# Tuning a minibinder against Mu-like prophage protein gp36

The target is Mu-like prophage protein gp36, from Alphaproteobacteria.

Target sequence: MDYATLDDLIERAGQDEILMVADRDGDGVADPDVVAKAIADAASAIDGYLAVRYRLPLAVVPSQVNGWAVSIARYHLHRDGAPDHVVRDWKAANADLEKVSSGRIRLPLPSGDDPASSKSGDVGITGPEPAFSKDRLEGWL

Starting binder: SRIIAIKFLRAKSKRLGVSEEDYKRVKARFLEFYREREEEFEEDFFKRLDLFIEEYDKALEEVRAEN

Predicted starting complex, target first:
């Protein structure tokens, strides 16, 4: 699942910035594939951190996760060097995601959407399965 | 840590529809890259995401070219 959209990026950074970093050929239009790749790679990175403690996909995307995805995708769009504030937001997002993976930050999820934090349930590798099986974790390794 | 990197590899491979056979080859190439630079990744966590993406994309392209 993706955690952010192009509209989220535009809302945070403004349309002029997004065109500047995503219009790779200078034709005045953001390249959809460039934007999609930045969003997808941010989502894959977030999944890497979250899958340590959470069953994926999440039932809902918390606003914190959306904000981190925007910060990461925005940073990656600046391939020739990001402004200091974009770098700072990217570093903050990665630091917070590390805290999520270590358990120092708990995502505000509805109860029952976090079966991976259940002491007896370990089935977060392929989606919602009621069976408790060690083999299902191997899909994420 | 290495666990986070491995989960990133799986997540990106699932999004791209990479076969299990190709995933194993990509993972092997990526983990060699990771091992060669592991000390760097442990000291500067924030730099490795850019490098992970670049190295994954390179490994996948190479694996697909061999198919």
């Amino acid at each position: 699942m993706d955690y952010a959209t192009l509209d989220d990026l535009i809302e945070r950074a403004g349309q002029d910035e997004i065109l500047m970093v995503a219009d790779r050929d200078g034709d005045g239009v953001a390249d959809p594939d460039v934007v999609a790749k930045a969003i997808a790679d941010a989502a894959s990175a977030i999944d890497g951190y979250l899958a340590v403690r959470y069953r994926l996909p999440l039932a809902v995307v918390p606003s914190q996760v959306n904000g981190w995805a925007v910060s990461i995708a925005r940073y990656h769009l600046h391939r020739d060097g990001a402004p200091d504030h974009v770098v700072r937001d990217w570093k903050a997002a990665n630091a917070d995601l590390e805290k999520v993976s270590s358990g120092r930050i708990r995502l505000p999820l509805p109860s029952g959407d976090d079966p991976a934090s259940s002491k007896s349930g370990d089935v977060g590798i392929t989606g919602p399965e009621p069976a408790f099986s060690k083999d299902r974790l191997e899909g994420w390794l | 840590s290495r666990i986070i990197a491995i989960k990133f590899l799986r997540a990106k491979s699932k999004r791209l529809g990479v076969s299990e056979e190709d995933y194993k080859r990509v993972k092997a190439r990526f983990l060699e890259f990771y091992r060669e630079r592991e000390e760097e990744f442990e000291e500067d966590f924030f730099k490795r995401l850019d490098l992970f993406i670049e190295e994954y994309d390179k490994a996948l392209e190479e694996v697909r070219a061999e198919n």

All structures and binding effects described here are computed predictions, not measurements.

## 1. R to D at position 10

The binder's R10, in helix 1, hydrogen-bonds to the backbone of target G139 and rests against G139 and W140. With aspartate here, the complex is predicted to be looser, so the starting design stays.

D10 makes no lasting contact, and the binder shifts. Losing that hold on the target's tail may be the cost.

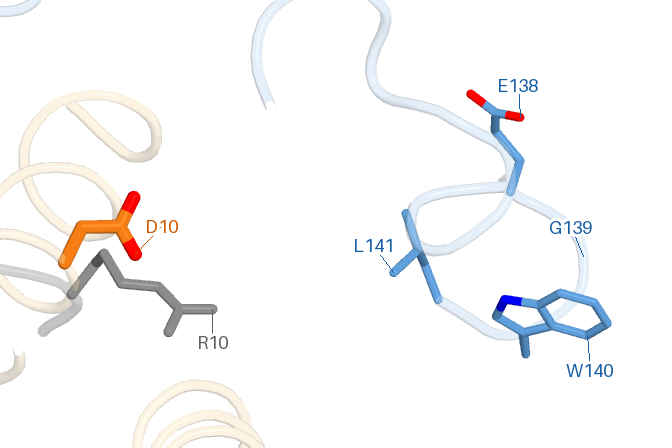
R to D at position 10, with the old side chain in gray, the new one in orange, and target E138, G139, W140 and L141 in blue. These views use one predicted model apiece and draw its polar contacts as dashes; the text counts only contacts that most of the models share.

## 2. L to K at position 49

In helix 3, binder L49 sits against target A45. Lysine sharply reduces predicted binding.

No reliable bound arrangement emerges. A plausible reason is that a charge is costly to bury in this spot.

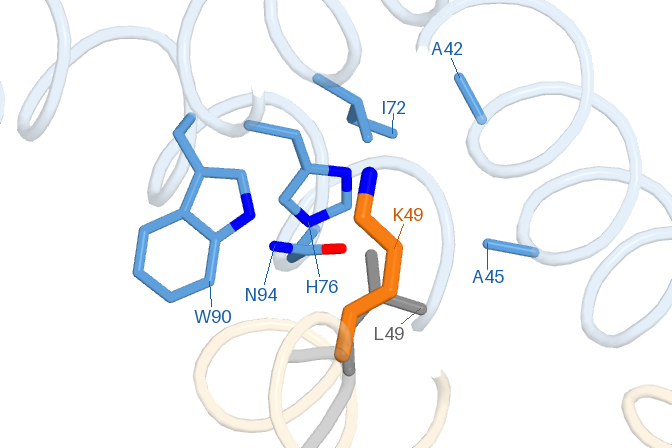
L to K at position 49, with target A45, I72, H76 and W90.

## 3. K to Y at position 7, D to I at position 50

Binder K7 lies along target G48, A51 and V52, while binder D50 hydrogen-bonds to target Y75 and H76. With both mutations, computed affinity falls steeply.

The binder cannot be placed with confidence, and neither mutation can be blamed alone.

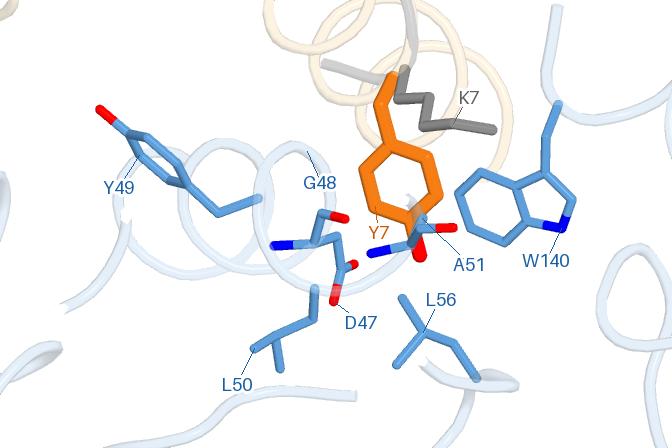
K to Y at position 7, with target G48, Y49, A51 and W140.

## 4. F to I at position 45

Consider binder F45, whose ring meets target N94 and E98. Isoleucine helps predicted binding, and the mutation is carried forward.

I45 has no steady partner. Elsewhere, target H76 loses its hydrogen bond to binder D50 and gains contact with binder I53. The smaller side chain may let helix 3 settle more comfortably.

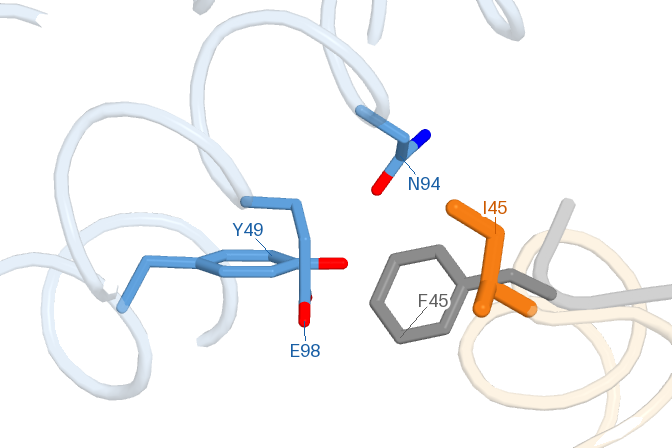
F to I at position 45, with target Y49, N94 and E98.

## 5. R to M at position 2, F to I at position 46

Binder R2 makes no lasting contact, whereas F46 presses against target W90, K91 and N94. The modelled complex is much looser than with the best design so far.

Its geometry is uncertain. Losing the broad aromatic face is the natural suspect, though the paired mutations leave that open.

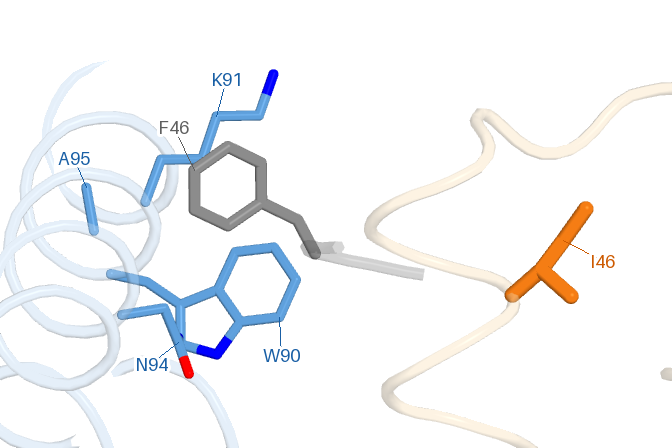
F to I at position 46, with target W90, K91, N94 and A95.

## 6. K to Y at position 27

From helix 2, binder K27 hydrogen-bonds to the backbone of target L141. Tyrosine reduces predicted binding.

Y27 leans on target G139 instead, and binder I6 loses touch with target L141. Lysine's positive charge may better suit the end of the target chain.

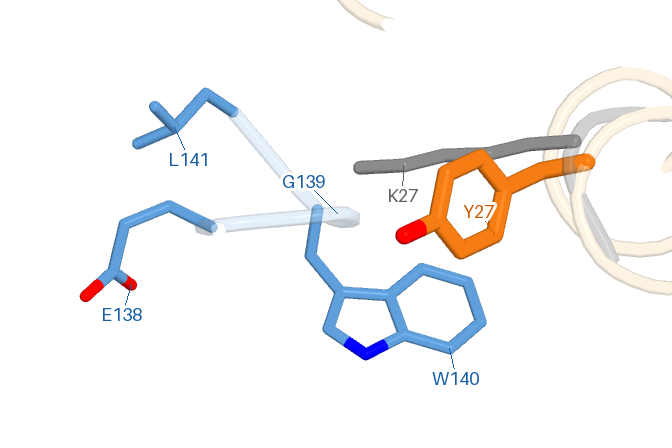
K to Y at position 27, with target E138, G139, W140 and L141.

## 7. R to E at position 10, D to P at position 50

By now, binder R10 has no steady partner. Binder D50 hydrogen-bonds to target Y75 and touches Y75 and W90. With these mutations, predicted affinity rises greatly, and both are carried forward.

The binder shifts, and its I6 leaves target L141. E10 stays free, while P50 rests on target W90. Proline's nonpolar ring may suit tryptophan better than a carboxylate does, but the credit belongs to the pair.

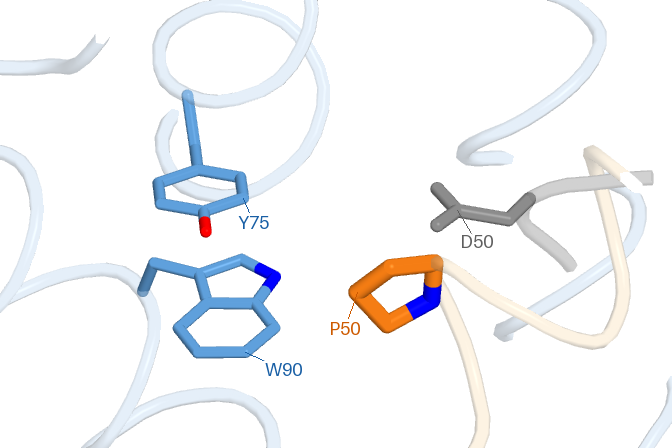
D to P at position 50, with target Y75 and W90.

## 8. I to F at position 45

Let's return to binder I45, which now touches target E98. Restoring phenylalanine badly hurts predicted binding.

F45 meets target Y49 as the binder moves. Binder R48 loses its links to target Y49 and E98, and binder P50 leaves target W90. As variant 4 suggests, the ring may be too bulky here.

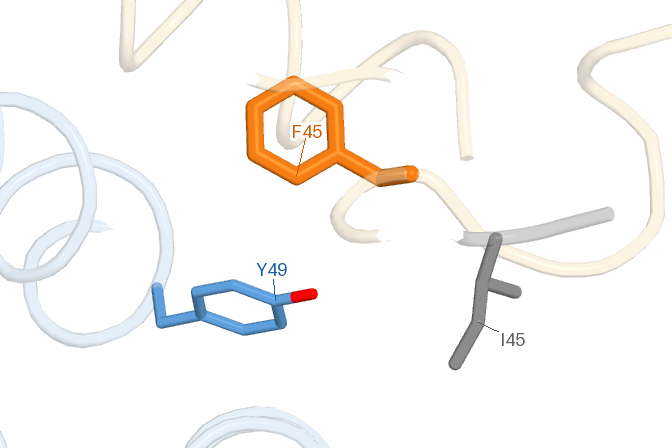
I to F at position 45, with target Y49.

## 9. R to N at position 15, E to R at position 20

Binder R15 forms salt bridges with target D2 and D47, hydrogen-bonds to S44 and the M1 backbone, and lies against A40 and A43. Binder E20 has no regular contact. The variant's complex is expected to be far looser.

No dependable arrangement is found. Asparagine, short and neutral, probably cannot sustain arginine's network, although position 20 may contribute.

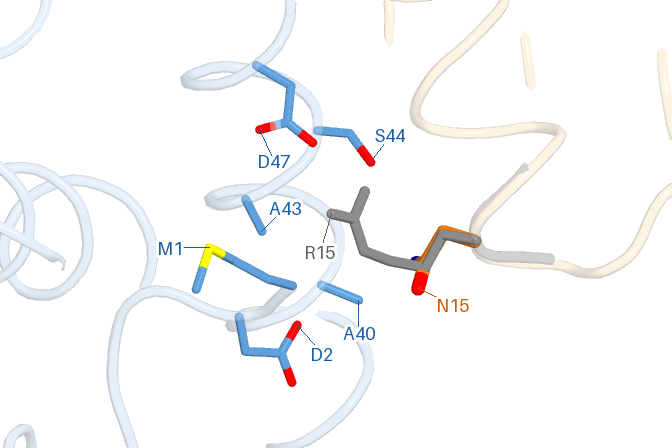
R to N at position 15, with target M1, D2, S44 and D47.

## 10. I to M at position 3, R to K at position 15

Binder I3 touches target V52, and binder R15 bridges target D2 and D47. Together, these conservative mutations greatly reduce predicted binding.

The binder's placement is unclear. Lysine keeps the charge but lacks arginine's flat, branched hydrogen-bonding group, which may matter here. The methionine's effect cannot be separated out.

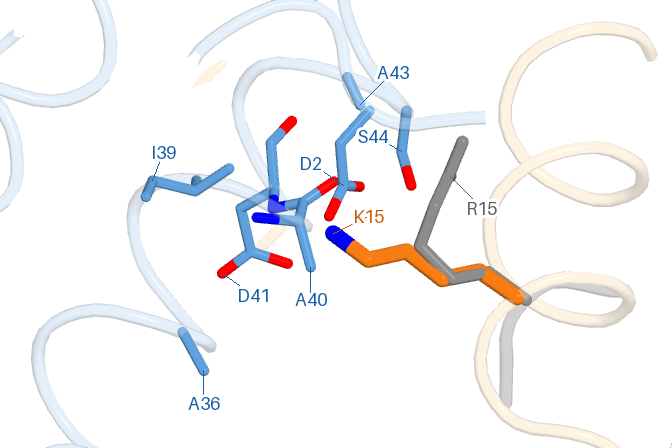
R to K at position 15, with target D2, A40, A43 and S44.

## 11. L to Q at position 49

Binder L49 now nestles against target A45 and H76. With glutamine, computed affinity holds about steady, and leucine stays.

Q49 keeps those contacts and hydrogen-bonds to target H76, W90 and N94, while binder R15 loses target A43. The new bonds may only repay the cost of stripping water from the amide. Unlike lysine, glutamine brings no charge to bury.

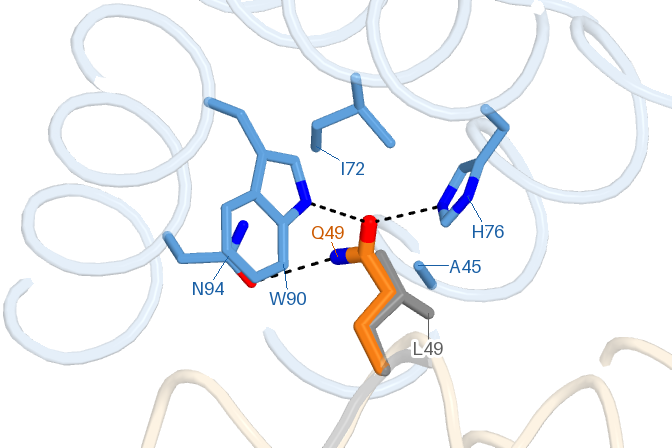
L to Q at position 49, with target A45, H76, W90 and N94.

## 12. D to K at position 57

Take binder D57, which forms a salt bridge with target K37 but also sits near the like-charged target D41. Reversing its charge severely hurts predicted binding.

No trustworthy complex results. Turning attraction to K37 into repulsion probably outweighs any benefit near D41.

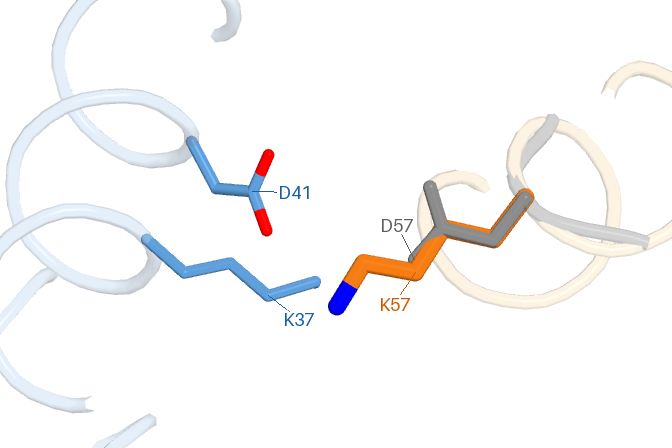
D to K at position 57, with target K37 and D41.

## 13. R to V at position 48

Binder R48 hydrogen-bonds to target Y49 and forms a salt bridge with target E98. With valine, the modelled complex is much looser than with the best design so far.

V48 has no stable contact. The binder shifts, bringing its L49 onto target Y49 while its F8, R15 and I45 each lose some packing. Arginine's long polar reach likely helps hold the binder in register.

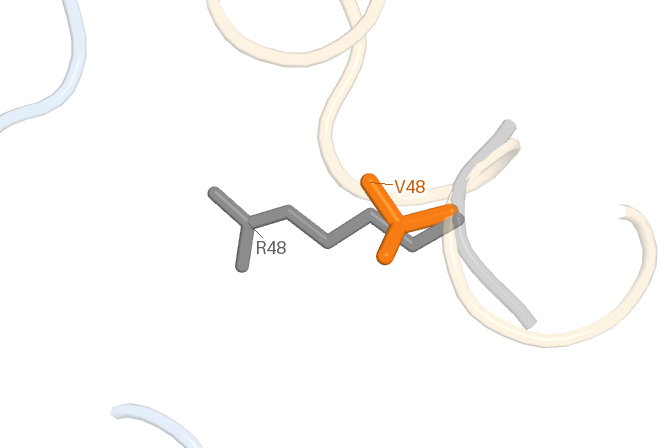
R to V at position 48 of the binder.

## 14. I to Q at position 4

Binder I4 rests against target Y49. In this binder, glutamine strongly reduces predicted binding.

Q4 still touches Y49 and hydrogen-bonds to it, but binder R48 loses its own bond to that tyrosine, and binder R15 leaves target A40. Glutamine may compete with R48 where a nonpolar side chain does not.

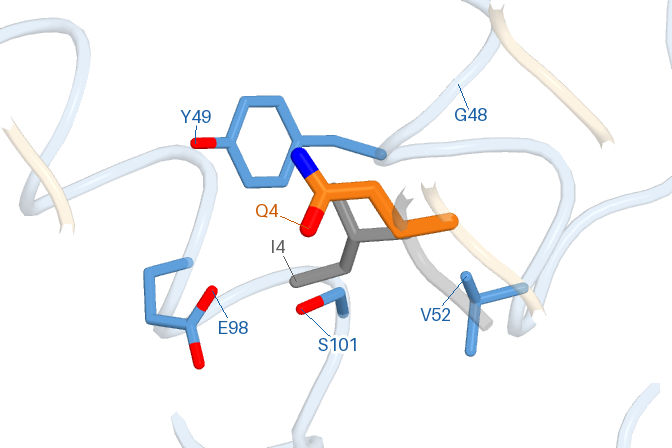
I to Q at position 4, with target G48, Y49, V52 and E98.

## 15. I to M at position 3, I to T at position 4

Binder I3 and I4 cover target V52 and Y49, respectively. With both replaced, expected affinity drops sharply.

M3 only grazes V52, while T4 stays on Y49. The binder moves, its I45 leaves target E98, and its R48 again loses the bond to Y49. This patch seems to favor the isoleucines' hydrophobic shape, though their separate roles are unresolved.

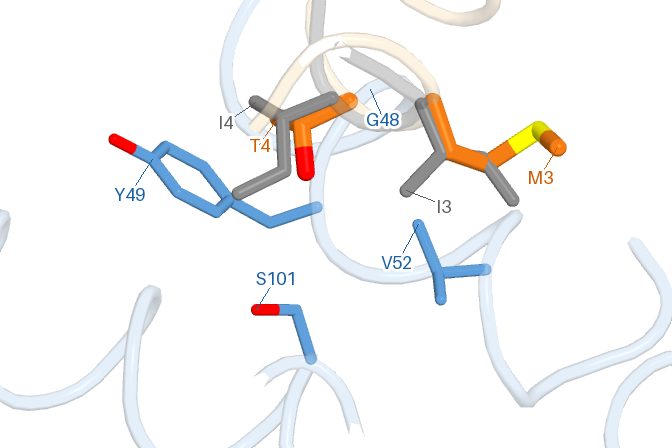
I to M at position 3 and I to T at position 4, with target G48, Y49 and V52.

## 16. I to N at position 45, F to Y at position 46

Let's look at binder I45, against target E98, and binder F46, against target W90, K91 and N94. Making both more polar greatly hurts predicted binding.

Y46 keeps the same partners, but N45 hardly reaches E98. The binder shifts, and its R15 loses target A43, S44 and D47. A change in helix 3 can apparently unseat helix 1, with either mutation possibly responsible.

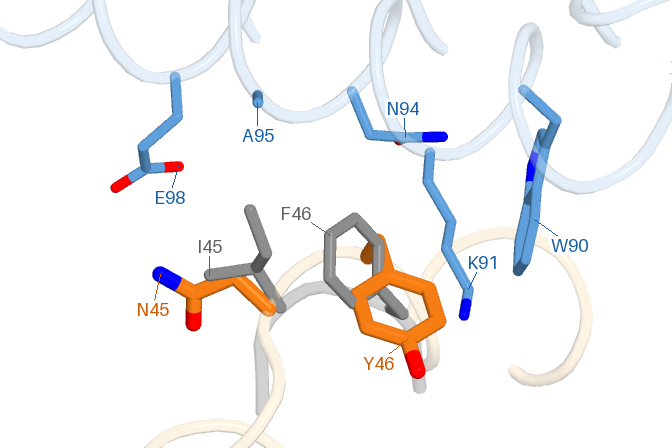
I to N at position 45 and F to Y at position 46, with target W90, K91, N94 and E98.

## 17. F to M at position 8

Binder F8 lies over target S44 and A45. The complex bearing methionine is predicted to be far looser.

M8 touches the same residues, yet the binder moves. Its K7 gains target V52, while its R15, I45 and R48 lose their links to target A43, E98 and Y49, respectively. A rigid ring may set the spacing better than a flexible chain.

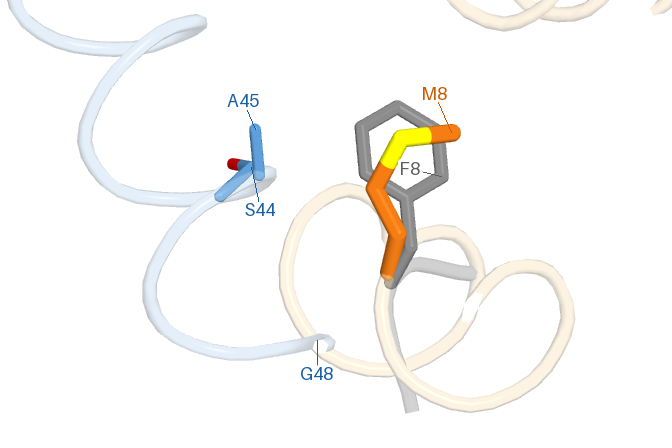
F to M at position 8, with target S44, A45 and G48.

## 18. F to P at position 46, R to Q at position 48

Binder F46 covers target W90, K91 and N94, and binder R48 holds target Y49 and E98. These mutations cut predicted binding drastically.

The bound arrangement is unresolved. The lost ring, the lost charge or a helix distorted by proline could each contribute.

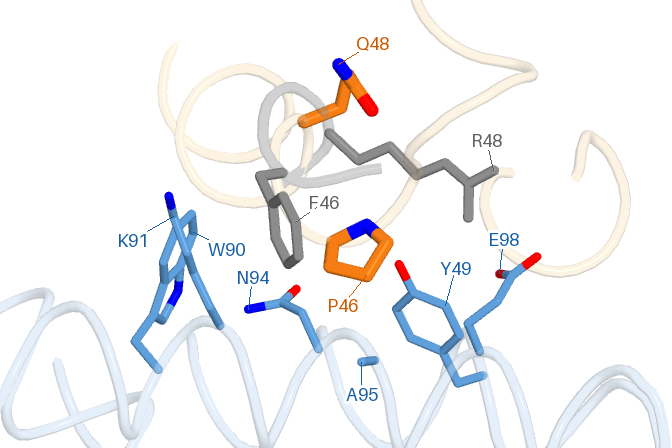
F to P at position 46 and R to Q at position 48, with target Y49, W90, N94 and E98.

## What this target wants from a binder

The best design overall is variant 7, predicted to bind far better than the start. It carries R to E at position 10, F to I at position 45 and D to P at position 50.

Final binder: SRIIAIKFLEAKSKRLGVSEEDYKRVKARFLEFYREREEEFEEDIFKRLPLFIEEYDKALEEVRAEN

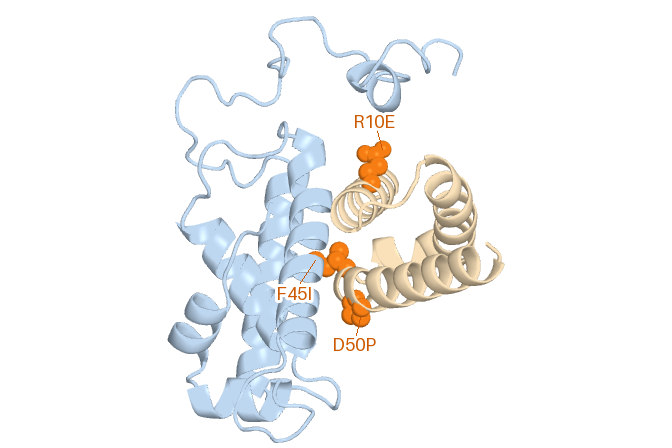
The final complex, with the target in pale blue, the binder in pale orange and the side chains that differ from the start as orange spheres.

The predictions favor an interface carried by binder helices 1 and 3. On helix 1, that means isoleucines at positions 3 and 4 against target V52 and Y49, phenylalanine at 8 over target S44 and A45, and arginine at 15 reaching target D2 and D47.

On helix 3, they favor isoleucine at 45, arginine at 48 for target Y49 and E98, uncharged leucine or glutamine at 49, and aspartate at 57 opposite target K37. Phenylalanine at 46 and proline at 50 appear to suit target W90, though the evidence there, as at 3 and 15, comes from paired mutations.

The predictions argue against glutamine at 4, methionine at 8, phenylalanine at 45, valine at 48 and lysine at 49 or 57. They also give no automatic reward for a new hydrogen bond, especially one that displaces an existing partner.